# Nanobody design against a chromosome organization and biogenesis-related protein

The target is a chromosome organization and biogenesis-related protein from Trichosporon asahii var. asahii.

Target sequence: MADPSSSGSGPRQLPVNLFTRSDSYAIPQSTYFIPADWRRFQLSELINKVLGHGGDSGVAPVPFDFVVEGEVLRGSLENWVKRHRGDDEETAISIEYMQSVMPPTEAGRWEQEDWVSGISLQRKG

Starting nanobody, numbered sequentially along the chain: QVQLQESGGGLVQAGGSLRLSCAASGSISSIGFMGWYRQAPGKEREFVATINSGGSTFYADSVKGRFTISRDNAKNTVYLQMNSLKPEDTAVYYCAVTFSLVMSVNGSADYWGQGTQVTVSS

The predicted pose of the binder on its target:
Amino acid sequence: MADPSSSGSGPRQLPVNLFTRSDSYAIPQSTYFIPADWRRFQLSELINKVLGHGGDSGVAPVPFDFVVEGEVLRGSLENWVKRHRGDDEETAISIEYMQSVMPPTEAGRWEQEDWVSGISLQRKG
Amino acid sequence: QVQLQESGGGLVQAGGSLRLSCAASGSISSIGFMGWYRQAPGKEREFVATINSGGSTFYADSVKGRFTISRDNAKNTVYLQMNSLKPEDTAVYYCAVTFSLVMSVNGSADYWGQGTQVTVSS
């Protein structure tokens, strides 16, 4: 994640309401103002931080998937907003989160990628 | 350490206007959000409005369209223009500062002012 986009402009945030159907991972209901360029990874880090996972808790961070108003989040929040709301960044986005249940991808075997929403062929550079 | 000083509160008739100010001083580099909460007697403190360092604004539904938040980064001061005031806007208004790029309306801010009273008579 080393790229030129992290400077220059002021931050942009989007209003988000986060909820889950899992009692174990429920966080206090609130509206969060979240950087618009966040993706699944950063959102998972936030949920884990609010849950107190990691650090002195003794509980390892949990990977989460996100469903944004019925659609699995595959890119950034701002990409979703552009596709569904145009330039309207003021209306809160309702996001359901849930523990990821993807099996590990074997090296060199990507035939199952069509059912694994979180695994991408991104080059790490 | 950060110090926050609110001003501009007072008594106003319903339908009137007030402008609140909050100046931040001290260790104020990289403030992410400056904003306002309010607390009416017997109620929990509630979010009113916030503005990030880039000028993006966010409002509670109960004040949207009536209140306008703005920020002077050179003075590290946030303003709340409150128009069309209603008796239910009566509360102590608190300035709040958050250094993070993520904010929760139910969450704790990093620093709070001491509050300024706004009273809207009917």

All structures and outcomes here are computed predictions, not laboratory measurements.

## CDR1 and the neighboring loops

Trial 1: How does the binder fare with Gly54→Ser/Asn106→Gly, in CDR2 and CDR3?

Result: It scores below the starting design, which remains the template, the best design so far. Gly54 only grazes target Gly10 and Pro11, whereas serine rests against Gly10 and hydrogen-bonds to the Pro11 backbone. At 106, glycine keeps a backbone hydrogen bond to target Ser30 but gives up asparagine's packing there and its bond to the target Gln29 backbone. That loss may outweigh the gain, though neither change is tested alone.

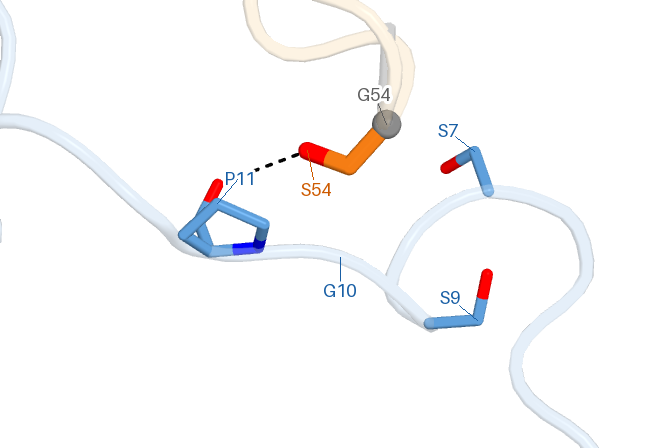
Gly54→Ser near target Ser7, Ser9, Gly10 and Pro11, with the old side chain gray, the new one orange and target residues blue. Only one of the repeated predictions is pictured each time, with dashes for its possible hydrogen bonds; the discussion ignores those that don't recur across predictions.

Trial 2: What comes of Phe33→Gln/Asn52→Gln, in CDR1 and CDR2?

Result: The pair underperforms badly in silico, with no reliable placement on the target. In the template, binder Phe33 lies against target Gln13 and the target's own Phe33, while Asn52 hydrogen-bonds to Gln13 and the target Pro11 backbone. Trading a ring for a polar amide could weaken the packing, and lengthening Asn52 could misalign its bonds.

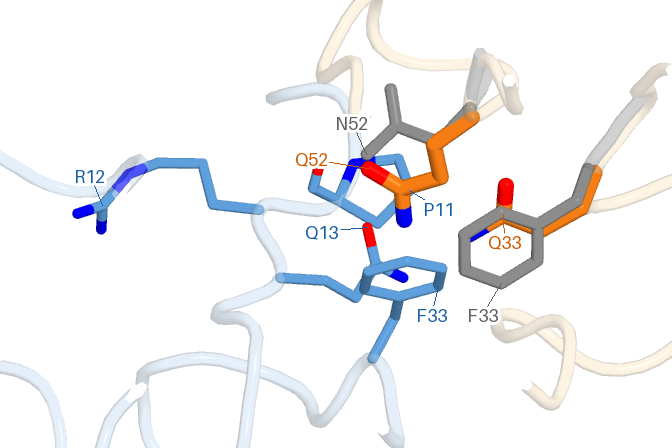
Phe33→Gln/Asn52→Gln, overlaid on the template's pose beside target Pro11, Arg12, Gln13 and Phe33.

Trial 3: What if CDR1 takes Phe33→Tyr alone?

Result: This scores far below the template, and the model cannot settle on a complex. Tyrosine keeps the ring that meets target Gln13 and Phe33, adding only a hydroxyl. In this template, the site may lack room or a partner for that polar group.

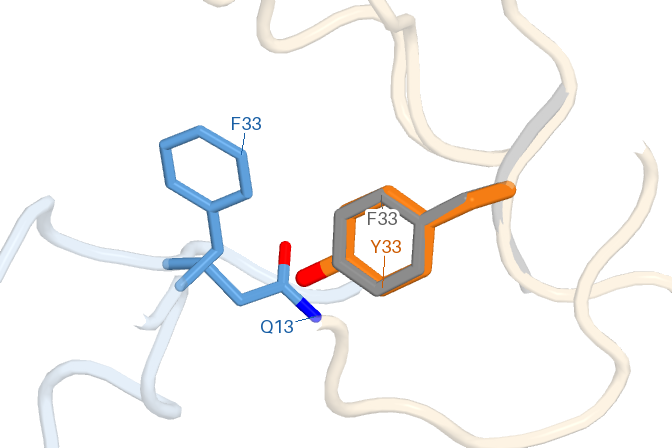
Phe33→Tyr, overlaid on the template's pose beside target Gln13 and Phe33.

Trial 4: What does Gly32→Lys do, one position earlier in CDR1?

Result: It outperforms the starting design in silico and becomes the template. Neither glycine nor lysine makes a lasting target contact. The gains appear in CDR3, where binder Leu101 now touches target Pro35 and Val102 touches target Tyr32. Replacing flexible glycine may steady CDR1 and the adjacent CDR3, an indirect effect that need not involve lysine's charge.

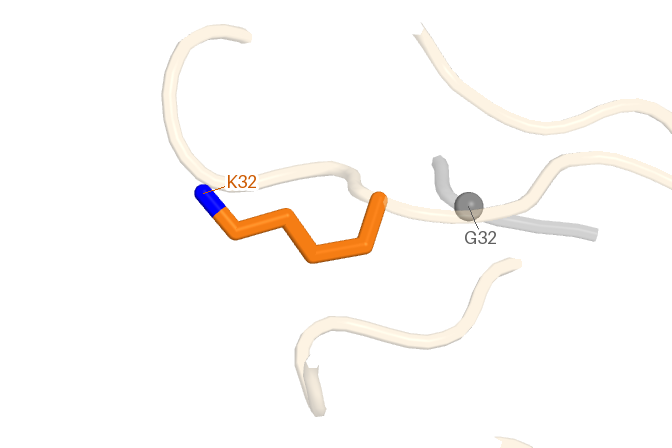
Gly32→Lys, with no target residue close enough to be drawn.

## CDR3 and the target strand around Phe33

Trial 5: How does CDR3 respond to Leu101→Asp/Met103→Phe?

Result: The variant falls far below the template. Aspartate keeps the backbone hydrogen bond to target Gln13 but loses leucine's packing against target Pro11 and Pro35. Phe103 preserves methionine's packing and backbone bond with target Phe33. Elsewhere, binder Asn52 loses both hydrogen bonds and Phe47 leaves target Phe33, although Phe58 and Val102 gain contacts. A charge beside nonpolar prolines is a plausible cost, but the two changes cannot be separated.

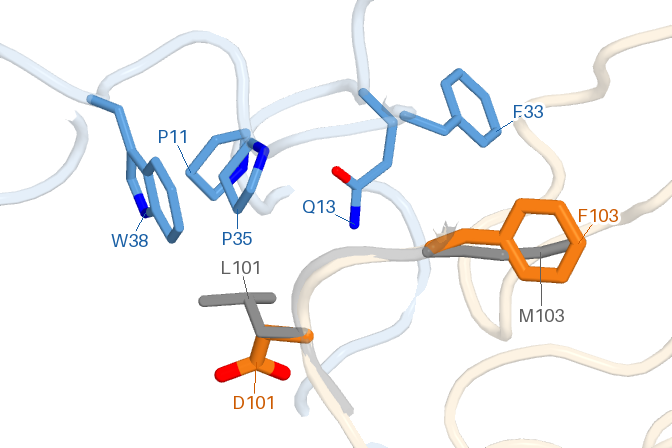
Leu101→Asp/Met103→Phe with target Pro11, Gln13, Phe33, Pro35 and Trp38.

Trial 6: What happens with Ser56→Tyr/Val102→Ile, in CDR2 and CDR3?

Result: The design underperforms by a wide margin in silico, and its position on the target is uncertain. Binder Ser56 only brushes target Pro11, Arg12 and Gln13, while Val102 nestles among target Tyr32, Trp38 and Leu46. Isoleucine suits such hydrophobic surroundings chemically, but both replacements add bulk, and either might crowd the interface.

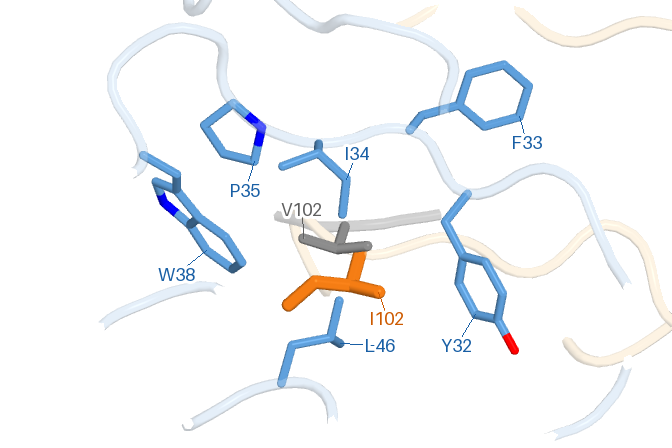
Val102→Ile with target Tyr32, Phe33, Ile34, Pro35, Trp38 and Leu46.

Trial 7: Back in CDR1, how does Phe33→Leu compare?

Result: It scores far below the template and yields no dependable pose. Leucine is still hydrophobic, but it is smaller and lacks the flat ring that lies against target Gln13 and Phe33. With the rest of the binder as it stands, that ring appears hard to replace.

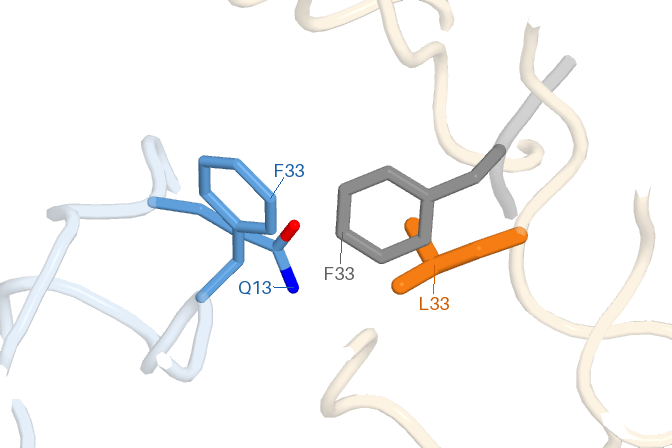
Phe33→Leu with target Gln13 and Phe33.

Trial 8: And Phe33→Leu/Asn106→Thr, which adds a CDR3 change?

Result: This too lands far below the template, without a trustworthy complex. Threonine lacks the amide with which binder Asn106 reaches the target Gln29 backbone. Since Leu33 alone already unsettles this template, the trial shows little about threonine except that it does not compensate.

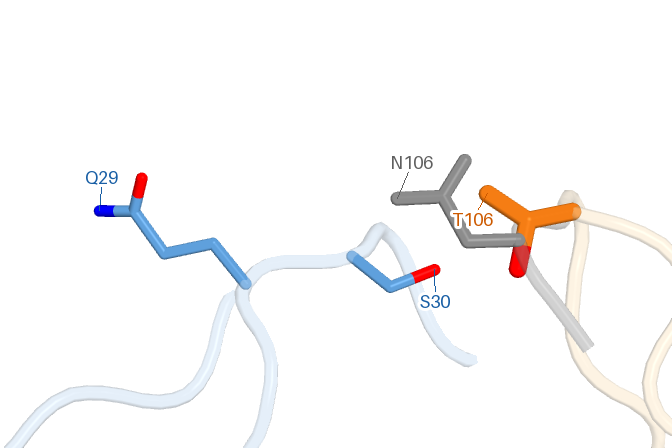
Asn106→Thr with target Gln29 and Ser30.

Trial 9: What is the effect of Met103→Trp/Ser104→Asp in CDR3?

Result: The pair scores above the template and replaces it. Trp103 keeps the backbone-to-backbone hydrogen bond with target Phe33, though methionine's packing there is gone. Asp104, like serine, hydrogen-bonds to target Ser30 and leans on target Tyr32, and its carboxylate may be the better acceptor.

Other contacts rearrange. Binder Ser56 gains packing on target Gln13 and Phe33, and Phe58 moves from target Gln13 to Thr31. Binder Phe47 loses its contact with target Phe33, and Asn52 its bond to target Gln13. The credit belongs to the pair, as neither change is isolated.

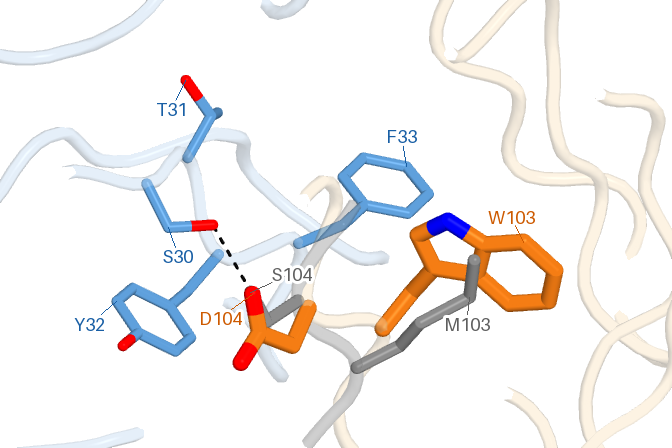
Met103→Trp/Ser104→Asp with target Ser30, Thr31, Tyr32 and Phe33.

## The CDR2 face and the CDR3 loop

Trial 10: How does Thr50→Ile fare in CDR2?

Result: It underperforms heavily in silico. Both threonine and isoleucine pack against target Phe33. Binder Val102 loses touch with target Tyr32, while Asn106 gains a hydrogen bond to target Ser30. These small shifts do not explain so large a drop, though threonine's smaller size or its hydroxyl may matter.

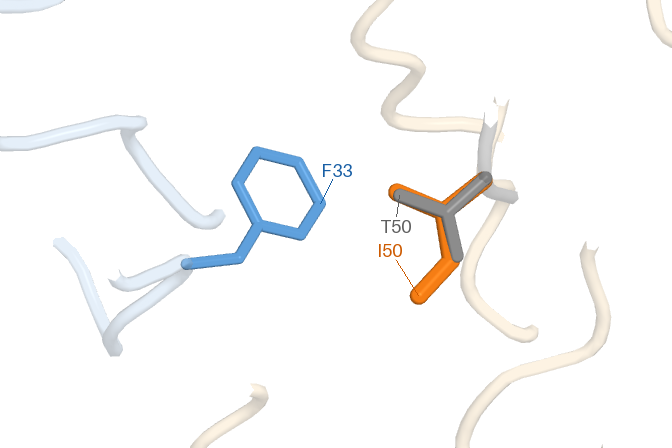
Thr50→Ile with target Phe33.

Trial 11: What follows from Ser56→Val/Val105→Ile, in CDR2 and CDR3?

Result: The design scores far below the template, and the binder shifts on the target. Ser56 hydrogen-bonds to the target Gln13 backbone and packs against target Gln13 and Phe33, whereas valine, with no hydroxyl, meets target Glu90 instead. Ile105 keeps valine's backbone bond and packing with target Thr31 and reaches target Phe33, but loses the bond to target Ser30.

Binder Val102 also leaves target Tyr32 and Ile34, while Trp103 and Asn106 gain contacts. Either the missing hydroxyl or the extra bulk could drive the shift.

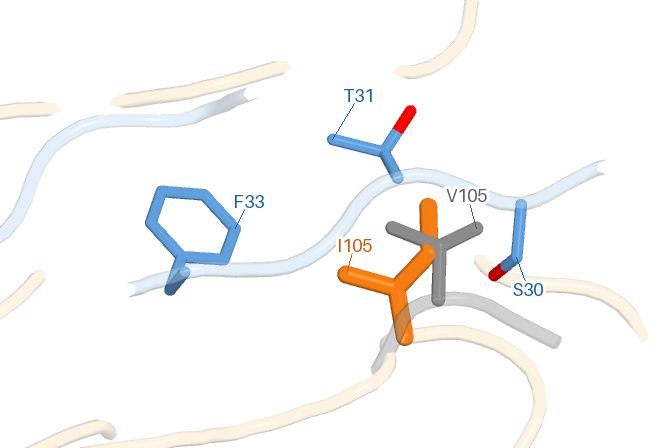
Val105→Ile with target Ser30, Thr31 and Phe33.

Trial 12: What about an aromatic residue in CDR3, Val105→Phe?

Result: The score drops far below the template's, and no convincing pose emerges. Binder Val105 packs against target Thr31 while its backbone hydrogen-bonds to target Ser30 and Thr31. With the two chains this close, a phenyl ring may have no room.

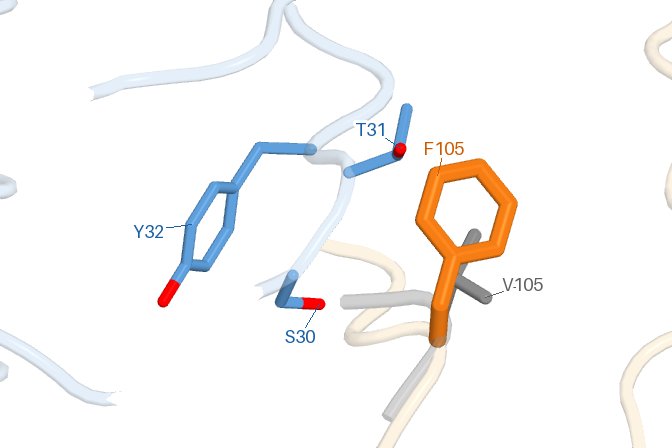
Val105→Phe, overlaid on the template's pose beside target Ser30, Thr31 and Tyr32.

Trial 13: How do Leu101→Tyr/Asn106→Gly perform together in CDR3?

Result: They underperform severely in silico, leaving the binding mode unresolved. Binder Leu101 makes a backbone hydrogen bond to target Gln13, which a bulky tyrosine might displace. Glycine removes the side chain that Asn106 presents to target Gln29 and Ser30, and probably loosens the loop. Gly106 also appears in the lower-scoring trial 1, but never on its own.

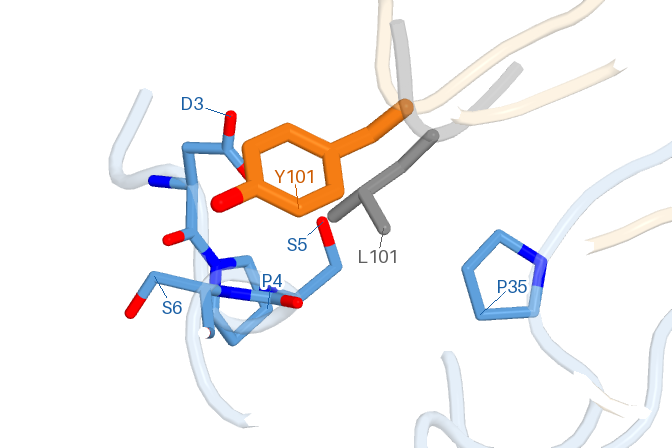
Leu101→Tyr, overlaid on the template's pose near target Asp3, Pro4, Ser5, Ser6 and Pro35.

## Side chains facing target Ser30 to Phe33

Trial 14: What does Phe33→Leu/Phe99→Leu bring, in CDR1 and CDR3?

Result: It scores above the template and is carried forward. Leu33 still packs against target Phe33 but no longer against target Gln13, which regains its hydrogen bond from binder Asn52. Position 99 has no persistent target contact with either side chain. Binder Leu101 returns to target Pro35, while Ser56 leaves target Phe33 and Val102 leaves target Tyr32.

Leu33 scores poorly in trials 7 and 8, so its effect evidently depends on context. Leu99, the inherited Trp103 and Asp104, or all three may let the loops settle around it.

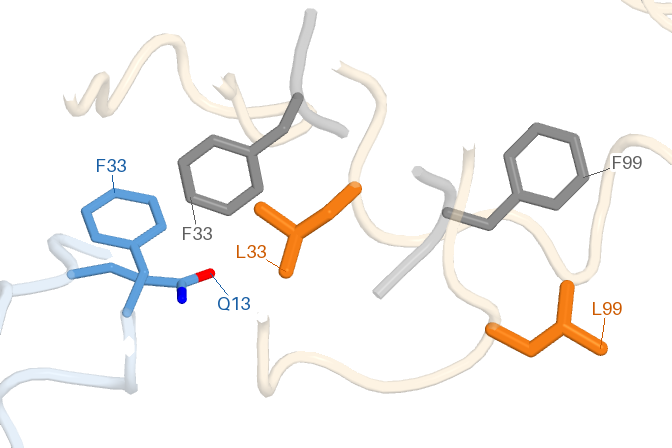
Phe33→Leu/Phe99→Leu with target Gln13 and Phe33.

Trial 15: How does Val105→Ile fare alone in CDR3?

Result: It scores far below the new template. Isoleucine keeps valine's backbone bonds to target Ser30 and Thr31 and its packing on Thr31, and binder Asn106 even gains a bond to Ser30. The contacts do not account for the drop, but it suggests that one extra carbon is too much here.

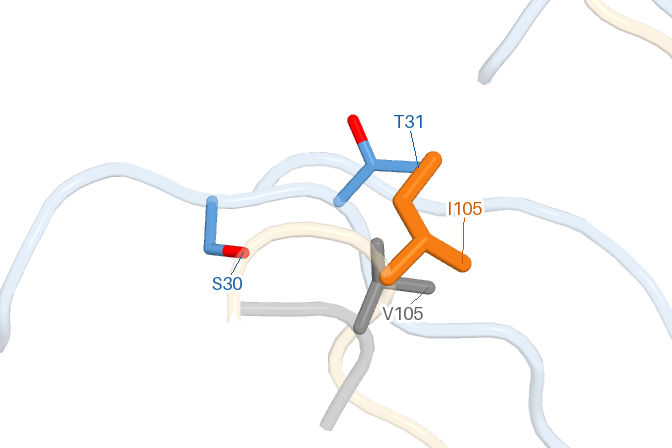
Val105→Ile with target Ser30 and Thr31.

Trial 16: What comes of Ile51→Asp/Trp103→Val, in CDR2 and CDR3?

Result: The pair underperforms sharply in silico and cannot be placed with confidence. Binder Ile51 makes no regular target contact, but this position usually faces the nanobody's core, where a charge would be costly. Valine could in principle keep Trp103's backbone bond to target Phe33, yet its small, branched side chain may support the loop differently. Either change could be responsible.

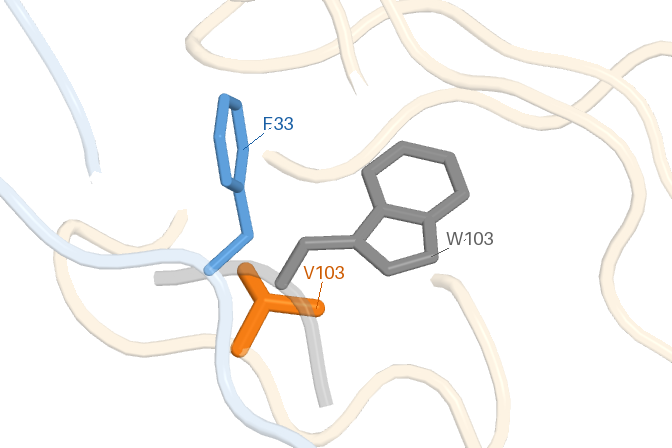
Trp103→Val, overlaid on the template's pose beside target Phe33.

Trial 17: What does a polar residue do in CDR3, with Val105→Gln?

Result: It scores far below the template, with no credible pose. Glutamine is longer and more flexible than the valine that fits against target Thr31. Together with isoleucine and phenylalanine, it suggests that enlarging this side chain is poorly tolerated, whatever its polarity.

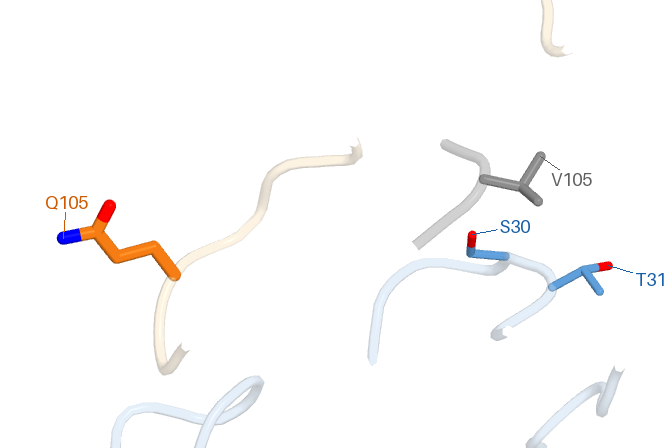
Val105→Gln, overlaid on the template's pose beside target Ser30 and Thr31.

## What the predictions favor

The best design comes from trial 14 and carries Gly32→Lys/Phe33→Leu/Phe99→Leu/Met103→Trp/Ser104→Asp. It scores far above the starting nanobody, with a confidently predicted interface.

Final sequence: QVQLQESGGGLVQAGGSLRLSCAASGSISSIKLMGWYRQAPGKEREFVATINSGGSTFYADSVKGRFTISRDNAKNTVYLQMNSLKPEDTAVYYCAVTLSLVWDVNGSADYWGQGTQVTVSS

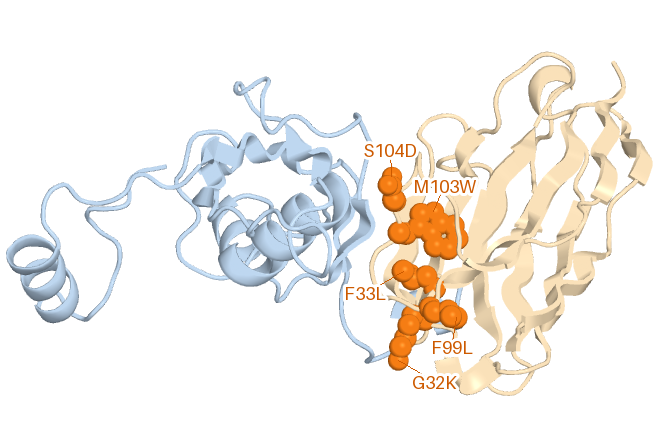
The whole final complex, with the target pale blue, the binder pale orange and side chains that differ from the start as orange spheres.

The predictions favor a CDR3 that runs along target Gln29 to Pro35, secured by backbone hydrogen bonds from binder Trp103, Val105 and Asn106. Hydrophobic Leu101 meets target Pro35, and Val102 meets target Ile34 and Trp38. Trp103 and Asp104 are favored as a pair, with the aspartate bonding to target Ser30. Position 105 wants compact valine, and asparagine at 106 reaches the target Gln29 backbone.

Target Phe33 is the central packing partner, contacted by binder Leu33, Thr50 and Phe58. Small polar side chains at binder 52 and 56 supply hydrogen bonds to target Pro11 and Gln13, and framework Lys64 adds one to the target Glu90 backbone. Residues without direct contact can matter too, as binder Lys32 shows.

The clearest changes to avoid in the binder are larger residues at 105, isoleucine at 50 and, at least in the starting design, tyrosine at 33. Leucine at 33 is favored only alongside Leu99, Trp103 and Asp104. With less certainty, because they occur only in pairs, the predictions also discourage aspartate at 51, aspartate or tyrosine at 101, bulkier residues at 52, 56 or 102, valine at 103 and glycine at 106.